Tuning a nanobody against a FeoA-like protein

The target was a ferrous iron transporter FeoA-like domain-containing protein from Bacillota: MNGERNLTELKVGDDATIARIDSADDKILKKLMALGVLPGMKVVLLQKFPSYVIKVGNTRIAADEAIARSIIVVKK

The starting binder was a nanobody of 116 residues: QLQLVESGGGLVQAGGSMRLSCAASGSISGYLMGWHRQAPGKQRELVAAILDDVTTYDDSVKGRFTISRDNTKNTVYLQMNSLKVEDTAVYYCARYDMRVDGLVYWGQGTQVTVSS

Predicted starting complex, target first:
Amino acid sequence: MNGERNLTELKVGDDATIARIDSADDKILKKLMALGVLPGMKVVLLQKFPSYVIKVGNTRIAADEAIARSIIVVKK
Amino acid sequence: QLQLVESGGGLVQAGGSMRLSCAASGSISGYLMGWHRQAPGKQRELVAAILDDVTTYDDSVKGRFTISRDNTKNTVYLQMNSLKVEDTAVYYCARYDMRVDGLVYWGQGTQVTVSS
């Protein structure tokens, strides 16, 4: 509707911009922030199986499905 | 509408120190706050960010810059030590809305110029 998706809805190789982190767990927010996963950062989906791997800046980040669902993006 | 006003910029010699301040018109408690910079001809880039007791820094400033906050004054600080000419940029304060709409509020910026 507003073009927002979570990471699990992307295809491998898609890039997008992080809009927000949809998690009620402050520990998850702080972990992602410490890894540089912030609103406005570009992200590329590198892998979906066996786990999600994304690239944010020059950093590769592995994420389980729950974390991947919490990262809301806007596809370019 | 939240307003962010940066101050403390200016001219400084390489190797010197400078402290930037960002005064907010509203509460910053519990919000992700950050500093970005934009050098001439370059894209705006993250410098540092803080949420509660967690901080993150761009690799180019680690060990030299320190972000901090005073929630009672609704103010965020950037202490910059061992300044280099490549730190020359306009520095912008930001408040992020991590959950609701993802909006980032920006200040007007403050110029930092590091001379050799």

The site centered on a nonpolar patch of the target formed by Leu29, Met33, Ala34, Leu38 and Pro39, with the strand residue Ile21 and the charged Glu4, Arg20, Asp26 and Lys30 nearby. The nanobody met it mainly through its CDR2 and CDR3 loops. Numbering runs sequentially along each chain and follows no antibody scheme.

All structures and binding outcomes here were predicted by computer, and none was measured. Each step made one mutation in the current lead, the best design up to that point.

1. Tyr96Asp, in CDR3, was computed to be strongly unfavorable. The tyrosine had rested against the target's Pro39, whereas the aspartate variant could not be placed reliably on the target. A short, charged side chain was probably a poor partner for the nonpolar proline ring.

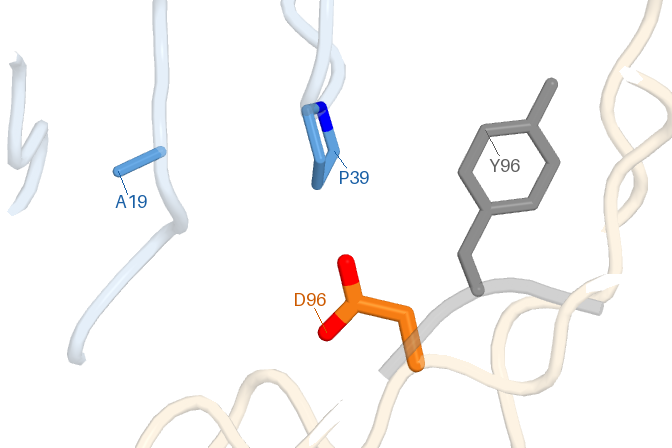
Tyr96Asp beside the target's Ala19 and Pro39, with the old side chain in gray, the new one in orange and target residues in blue. Throughout, dashed lines are the polar contacts of just the one model drawn; a bond that most other predictions lack is treated as absent in the text.

2. Arg99Phe, also in CDR3, came out as highly unfavorable in the calculation. The arginine had formed a salt bridge with the target's Asp26, hydrogen bonded to the backbone of Ser23 and lain against Leu29. Phenylalanine can supply neither polar interaction, which may be why no dependable complex emerged.

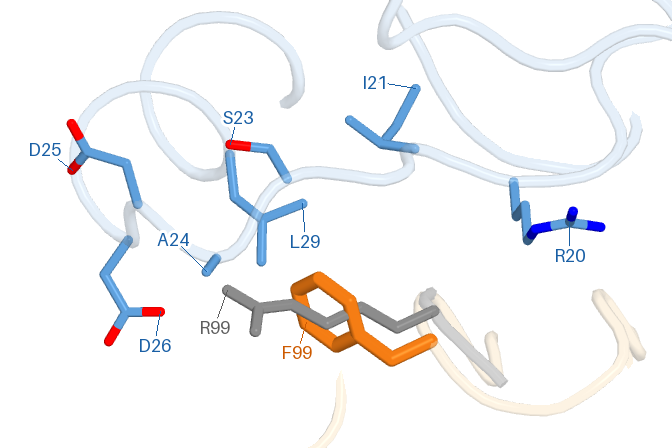
Arg99Phe among target residues including Ser23, Asp26 and Leu29.

3. Asp52Glu, in CDR2, was computed to be neutral and was not kept. Both acids formed a salt bridge with the target's Lys30, although only aspartate also packed against it. The charge pairing seemed to tolerate a longer side chain without profiting from it.

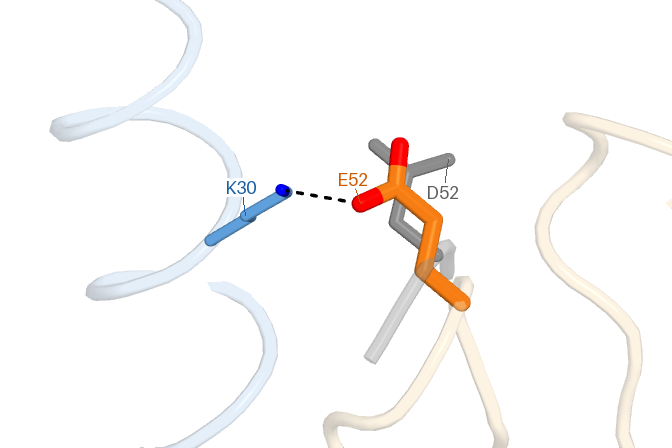
Asp52Glu next to the target's Lys30.

4. For Arg99Ala, the computed effect was strongly unfavorable. A methyl group cannot replace arginine's bonds to the target's Asp26 and Ser23, and the variant's placement was uncertain. With both a large and a small nonpolar residue faring badly, arginine's charge and hydrogen bonding looked more important than its bulk.

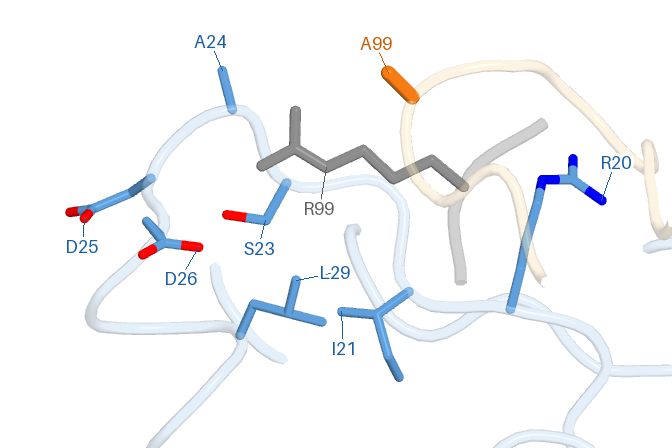
Arg99Ala with the target's Ser23, Asp26, Leu29 and their neighbors.

5. Ala49Ile, in CDR2, was predicted to be unfavorable. The alanine had only grazed the target's Met33 and Leu38, and the isoleucine variant gave no trustworthy bound structure. There may have been too little room for a branched side chain, though the contacts did not establish this.

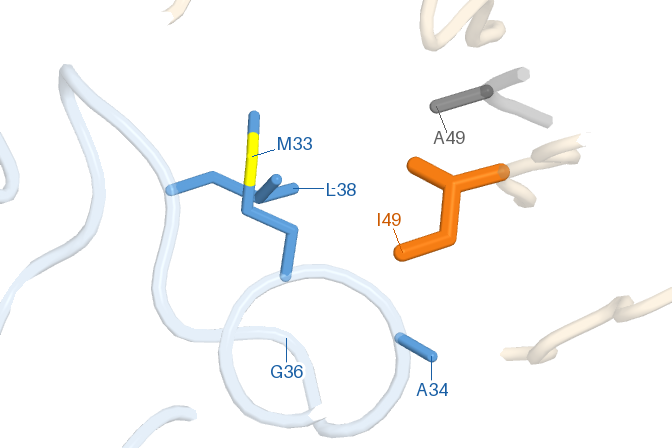
Ala49Ile near the target's Met33, Ala34, Gly36 and Leu38.

6. In CDR3, Met98Phe was computed to be unfavorable. The methionine had nestled against the target's Ile21 and Pro39 while its backbone hydrogen bonded to that of Ile21. With phenylalanine, the bound arrangement was in doubt. A rigid ring plausibly fitted this spot less well than a flexible chain.

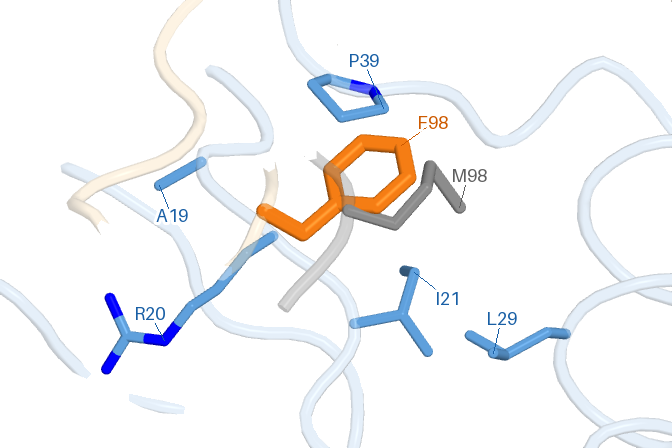
Met98Phe laid onto the earlier design's pose, with target residues including Ile21, Leu29 and Pro39.

7. Tyr96Ile was computed to be favorable, and the variant became the current lead. Like the tyrosine, the isoleucine sat against the target's Pro39, so the contacts alone did not explain the gain. Together with the aspartate result, it suggested a preference for a nonpolar side chain, perhaps a compact one.

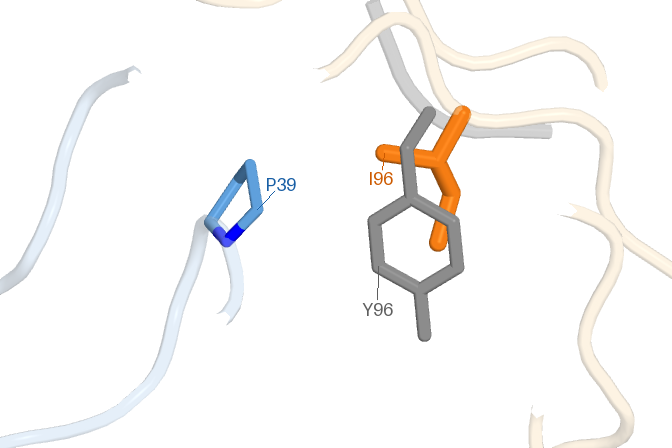
Tyr96Ile beside the target's Pro39.

8. The prediction for Val54Asn, in CDR2, was unfavorable. Valine had lain against Lys30, Met33 and Ala34 on the target's helix, while the asparagine variant found no convincing position. A polar amide was probably ill suited to a surface made largely of hydrocarbon, including the stem of the lysine.

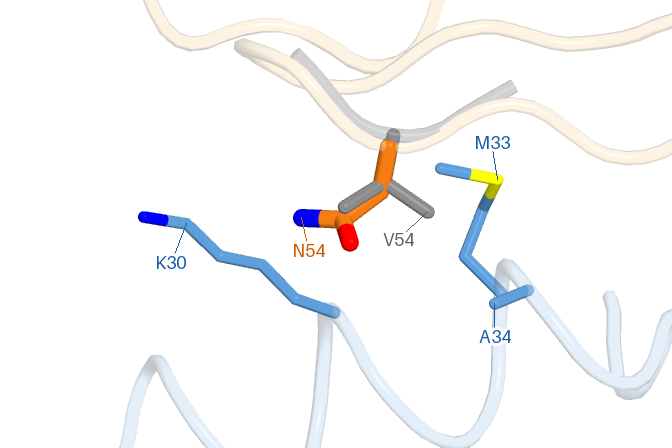
Val54Asn with the target's Lys30, Met33 and Ala34.

9. Asp101Gly, in CDR3, made little computed difference and was set aside. The aspartate had touched the target's Ala19 and sat near the similarly charged Glu4, whereas glycine only brushed Ala19, Arg20 and Pro39. Elsewhere, the binder's Met98 gained contact with target Ile21, while its Asp52 and Thr56 lost their packing on Lys30 and Met33, respectively. Relief from repulsion may have been offset by lost packing.

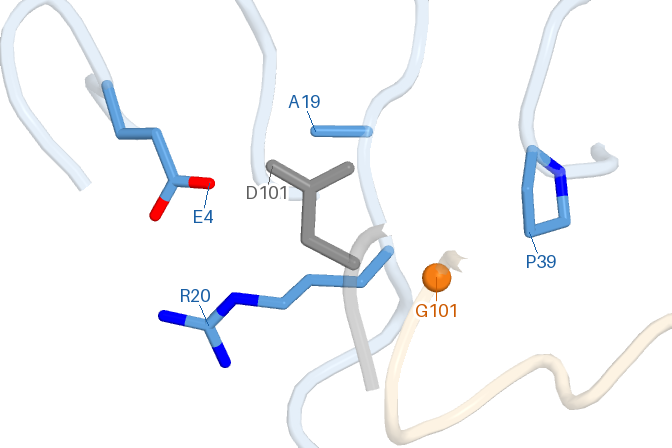
Asp101Gly amid the target's Glu4, Ala19, Arg20 and Pro39.

10. Thr55Phe, in CDR2, was computed to be neutral, so threonine stayed. Either residue merely skimmed the target's Met33 and Ala34. The position apparently offered a large ring little to lean on.

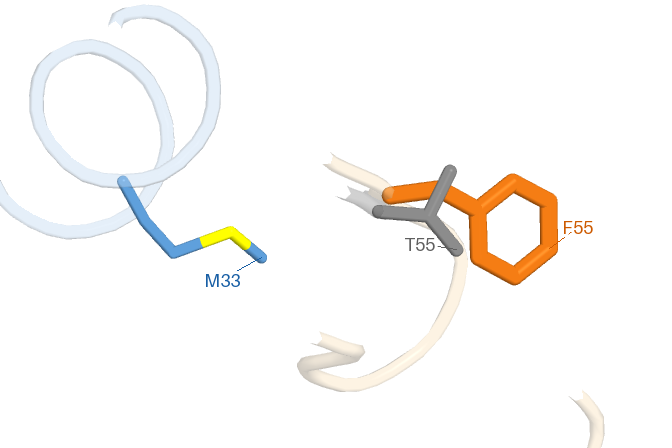
Thr55Phe near the target's Met33.

11. At the next CDR2 position, Thr56Tyr was predicted to be favorable and joined Ile96 in the current lead. Threonine had contacted the target's Met33, while tyrosine lay against Gly36 and Leu38 in the loop after the helix. Its longer, flat side chain probably covered surface beyond threonine's reach.

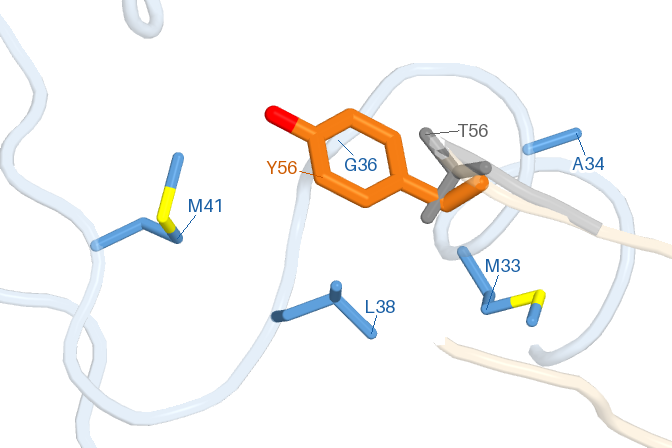
Thr56Tyr with target residues including Met33, Gly36 and Leu38.

12. Leu51Ile, in CDR2, left the prediction essentially unchanged and was not carried forward. Both isomers packed against the target's Lys30 and Met33, suggesting that the location of the branch mattered little.

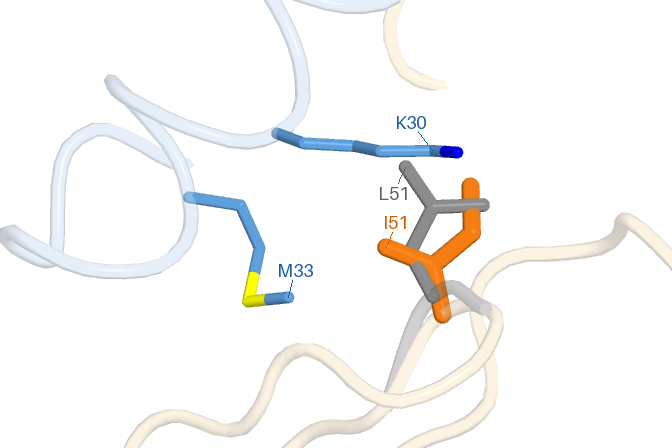
Leu51Ile alongside the target's Lys30 and Met33.

13. Met98Ala was computed to be unfavorable. In the current lead, methionine reached the target's Leu29, Met33 and Leu38. Alanine preserved the backbone hydrogen bond to Ile21 but packed only against Pro39. The binder's Leu51 picked up a contact with target Leu29, and its framework residue Asp59 lost a hydrogen bond to target Asn58. Leaving the nonpolar patch underfilled was the likely cost.

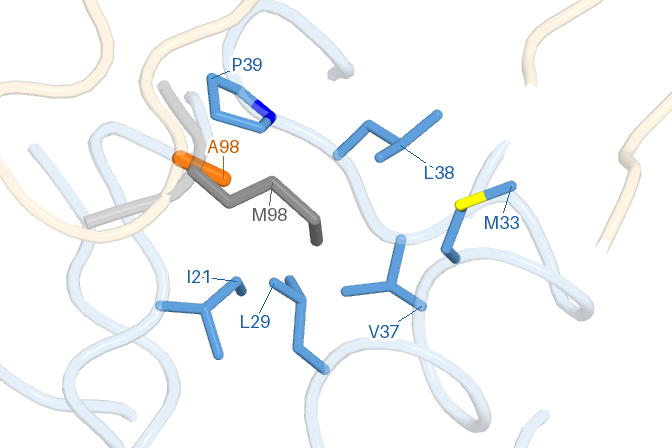
Met98Ala among target residues including Ile21, Leu29, Met33 and Leu38.

14. Asp101Ser, in CDR3, came out as strongly favorable in the calculation and entered the current lead. The aspartate had by now formed a salt bridge with the target's Arg20, but it remained close to the negative Glu4. Serine gave up that bridge, hydrogen bonded to Glu4 and packed against Ala19. Because glycine had removed the charge in an earlier lead without benefit, the gain probably depended on replacing the repulsion with useful contacts.

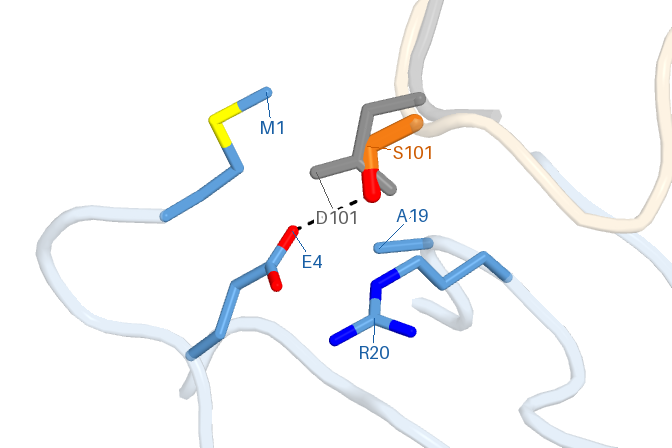
Asp101Ser with the target's Met1, Glu4, Ala19 and Arg20.

15. Met98Ala, repeated with Ser101 in place, was computed to be strongly unfavorable. Alanine retained the backbone bond to the target's Ile21 and the contact with Pro39, but lost Leu29, Met33 and Leu38. The binder's Leu51 gained contacts with Leu29 and Met33, evidently too little to compensate. Its Asp59 again lost the bond to target Asn58, and its Arg99 lost both packing and a backbone hydrogen bond at target Ala24. That wider disturbance may explain the larger penalty.

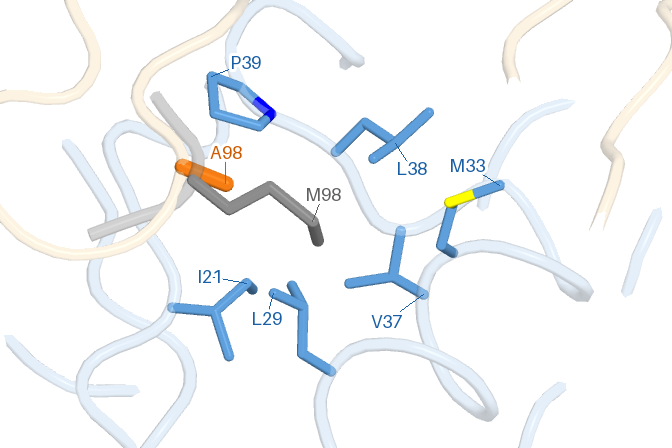
Met98Ala with the target's Ile21, Leu29, Met33, Val37, Leu38 and Pro39.

16. The computed effect of Val54Ile, in CDR2, was neutral, and valine was retained. Both residues lay against the target's Lys30, Met33 and Ala34. The binder's Leu51 added contact with target Met33, and its Tyr56 with Leu38, without a clear benefit. Set beside the asparagine result, this suggested that nonpolar character mattered more here than exact size.

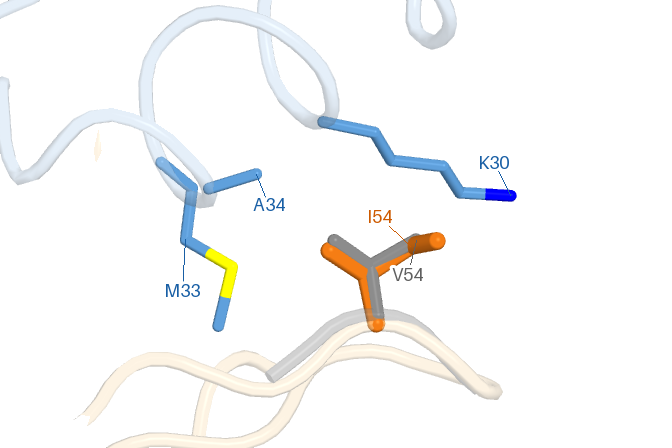
Val54Ile beside the target's Lys30, Met33 and Ala34.

The best design overall carried Thr56Tyr, Tyr96Ile and Asp101Ser: QLQLVESGGGLVQAGGSMRLSCAASGSISGYLMGWHRQAPGKQRELVAAILDDVTYYDDSVKGRFTISRDNTKNTVYLQMNSLKVEDTAVYYCARIDMRVSGLVYWGQGTQVTVSS

Its binding was computed to be far more favorable than that of the start, and its interface was predicted with confidence.

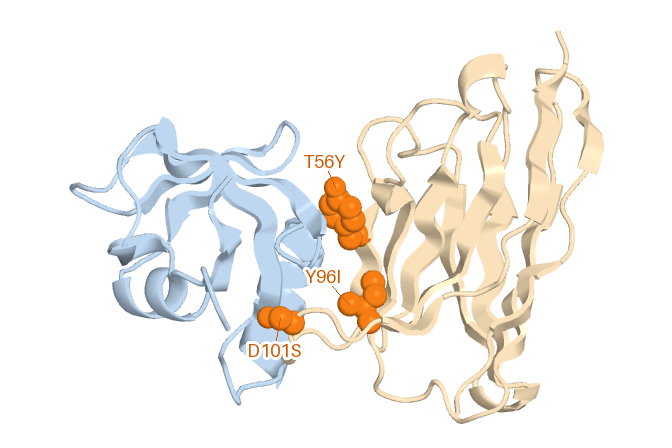
The final complex, with the target in pale blue, the binder in pale orange and the side chains that differ from the start as orange spheres.

The predictions favored a binder that filled the target's nonpolar patch and matched the charges around it. In CDR3, that meant a long, flexible Met98 covering the target's Leu29, Met33, Leu38 and Pro39 while pairing with the backbone of Ile21, and a nonpolar Ile96 against Pro39. It also meant Arg99 reaching the target's Asp26 and the backbone of Ser23 and Ala24, and a small, neutral hydrogen bond donor, Ser101, facing Glu4.

In CDR2, the predictions favored aliphatic residues at 51 and 54 along the target's helix and a tyrosine at 56, which in the final model lay against the target's Leu35 and Gly36. Either acid at 52 paired with Lys30. The binder's Leu32, Leu46 and Asp59 also contacted the target, though they were never varied.

The changes to avoid, by these predictions, were an acid at 96 or 101, a nonpolar replacement for Arg99, a polar amide at 54, extra bulk at 49, and either a rigid ring or a very short side chain at 98.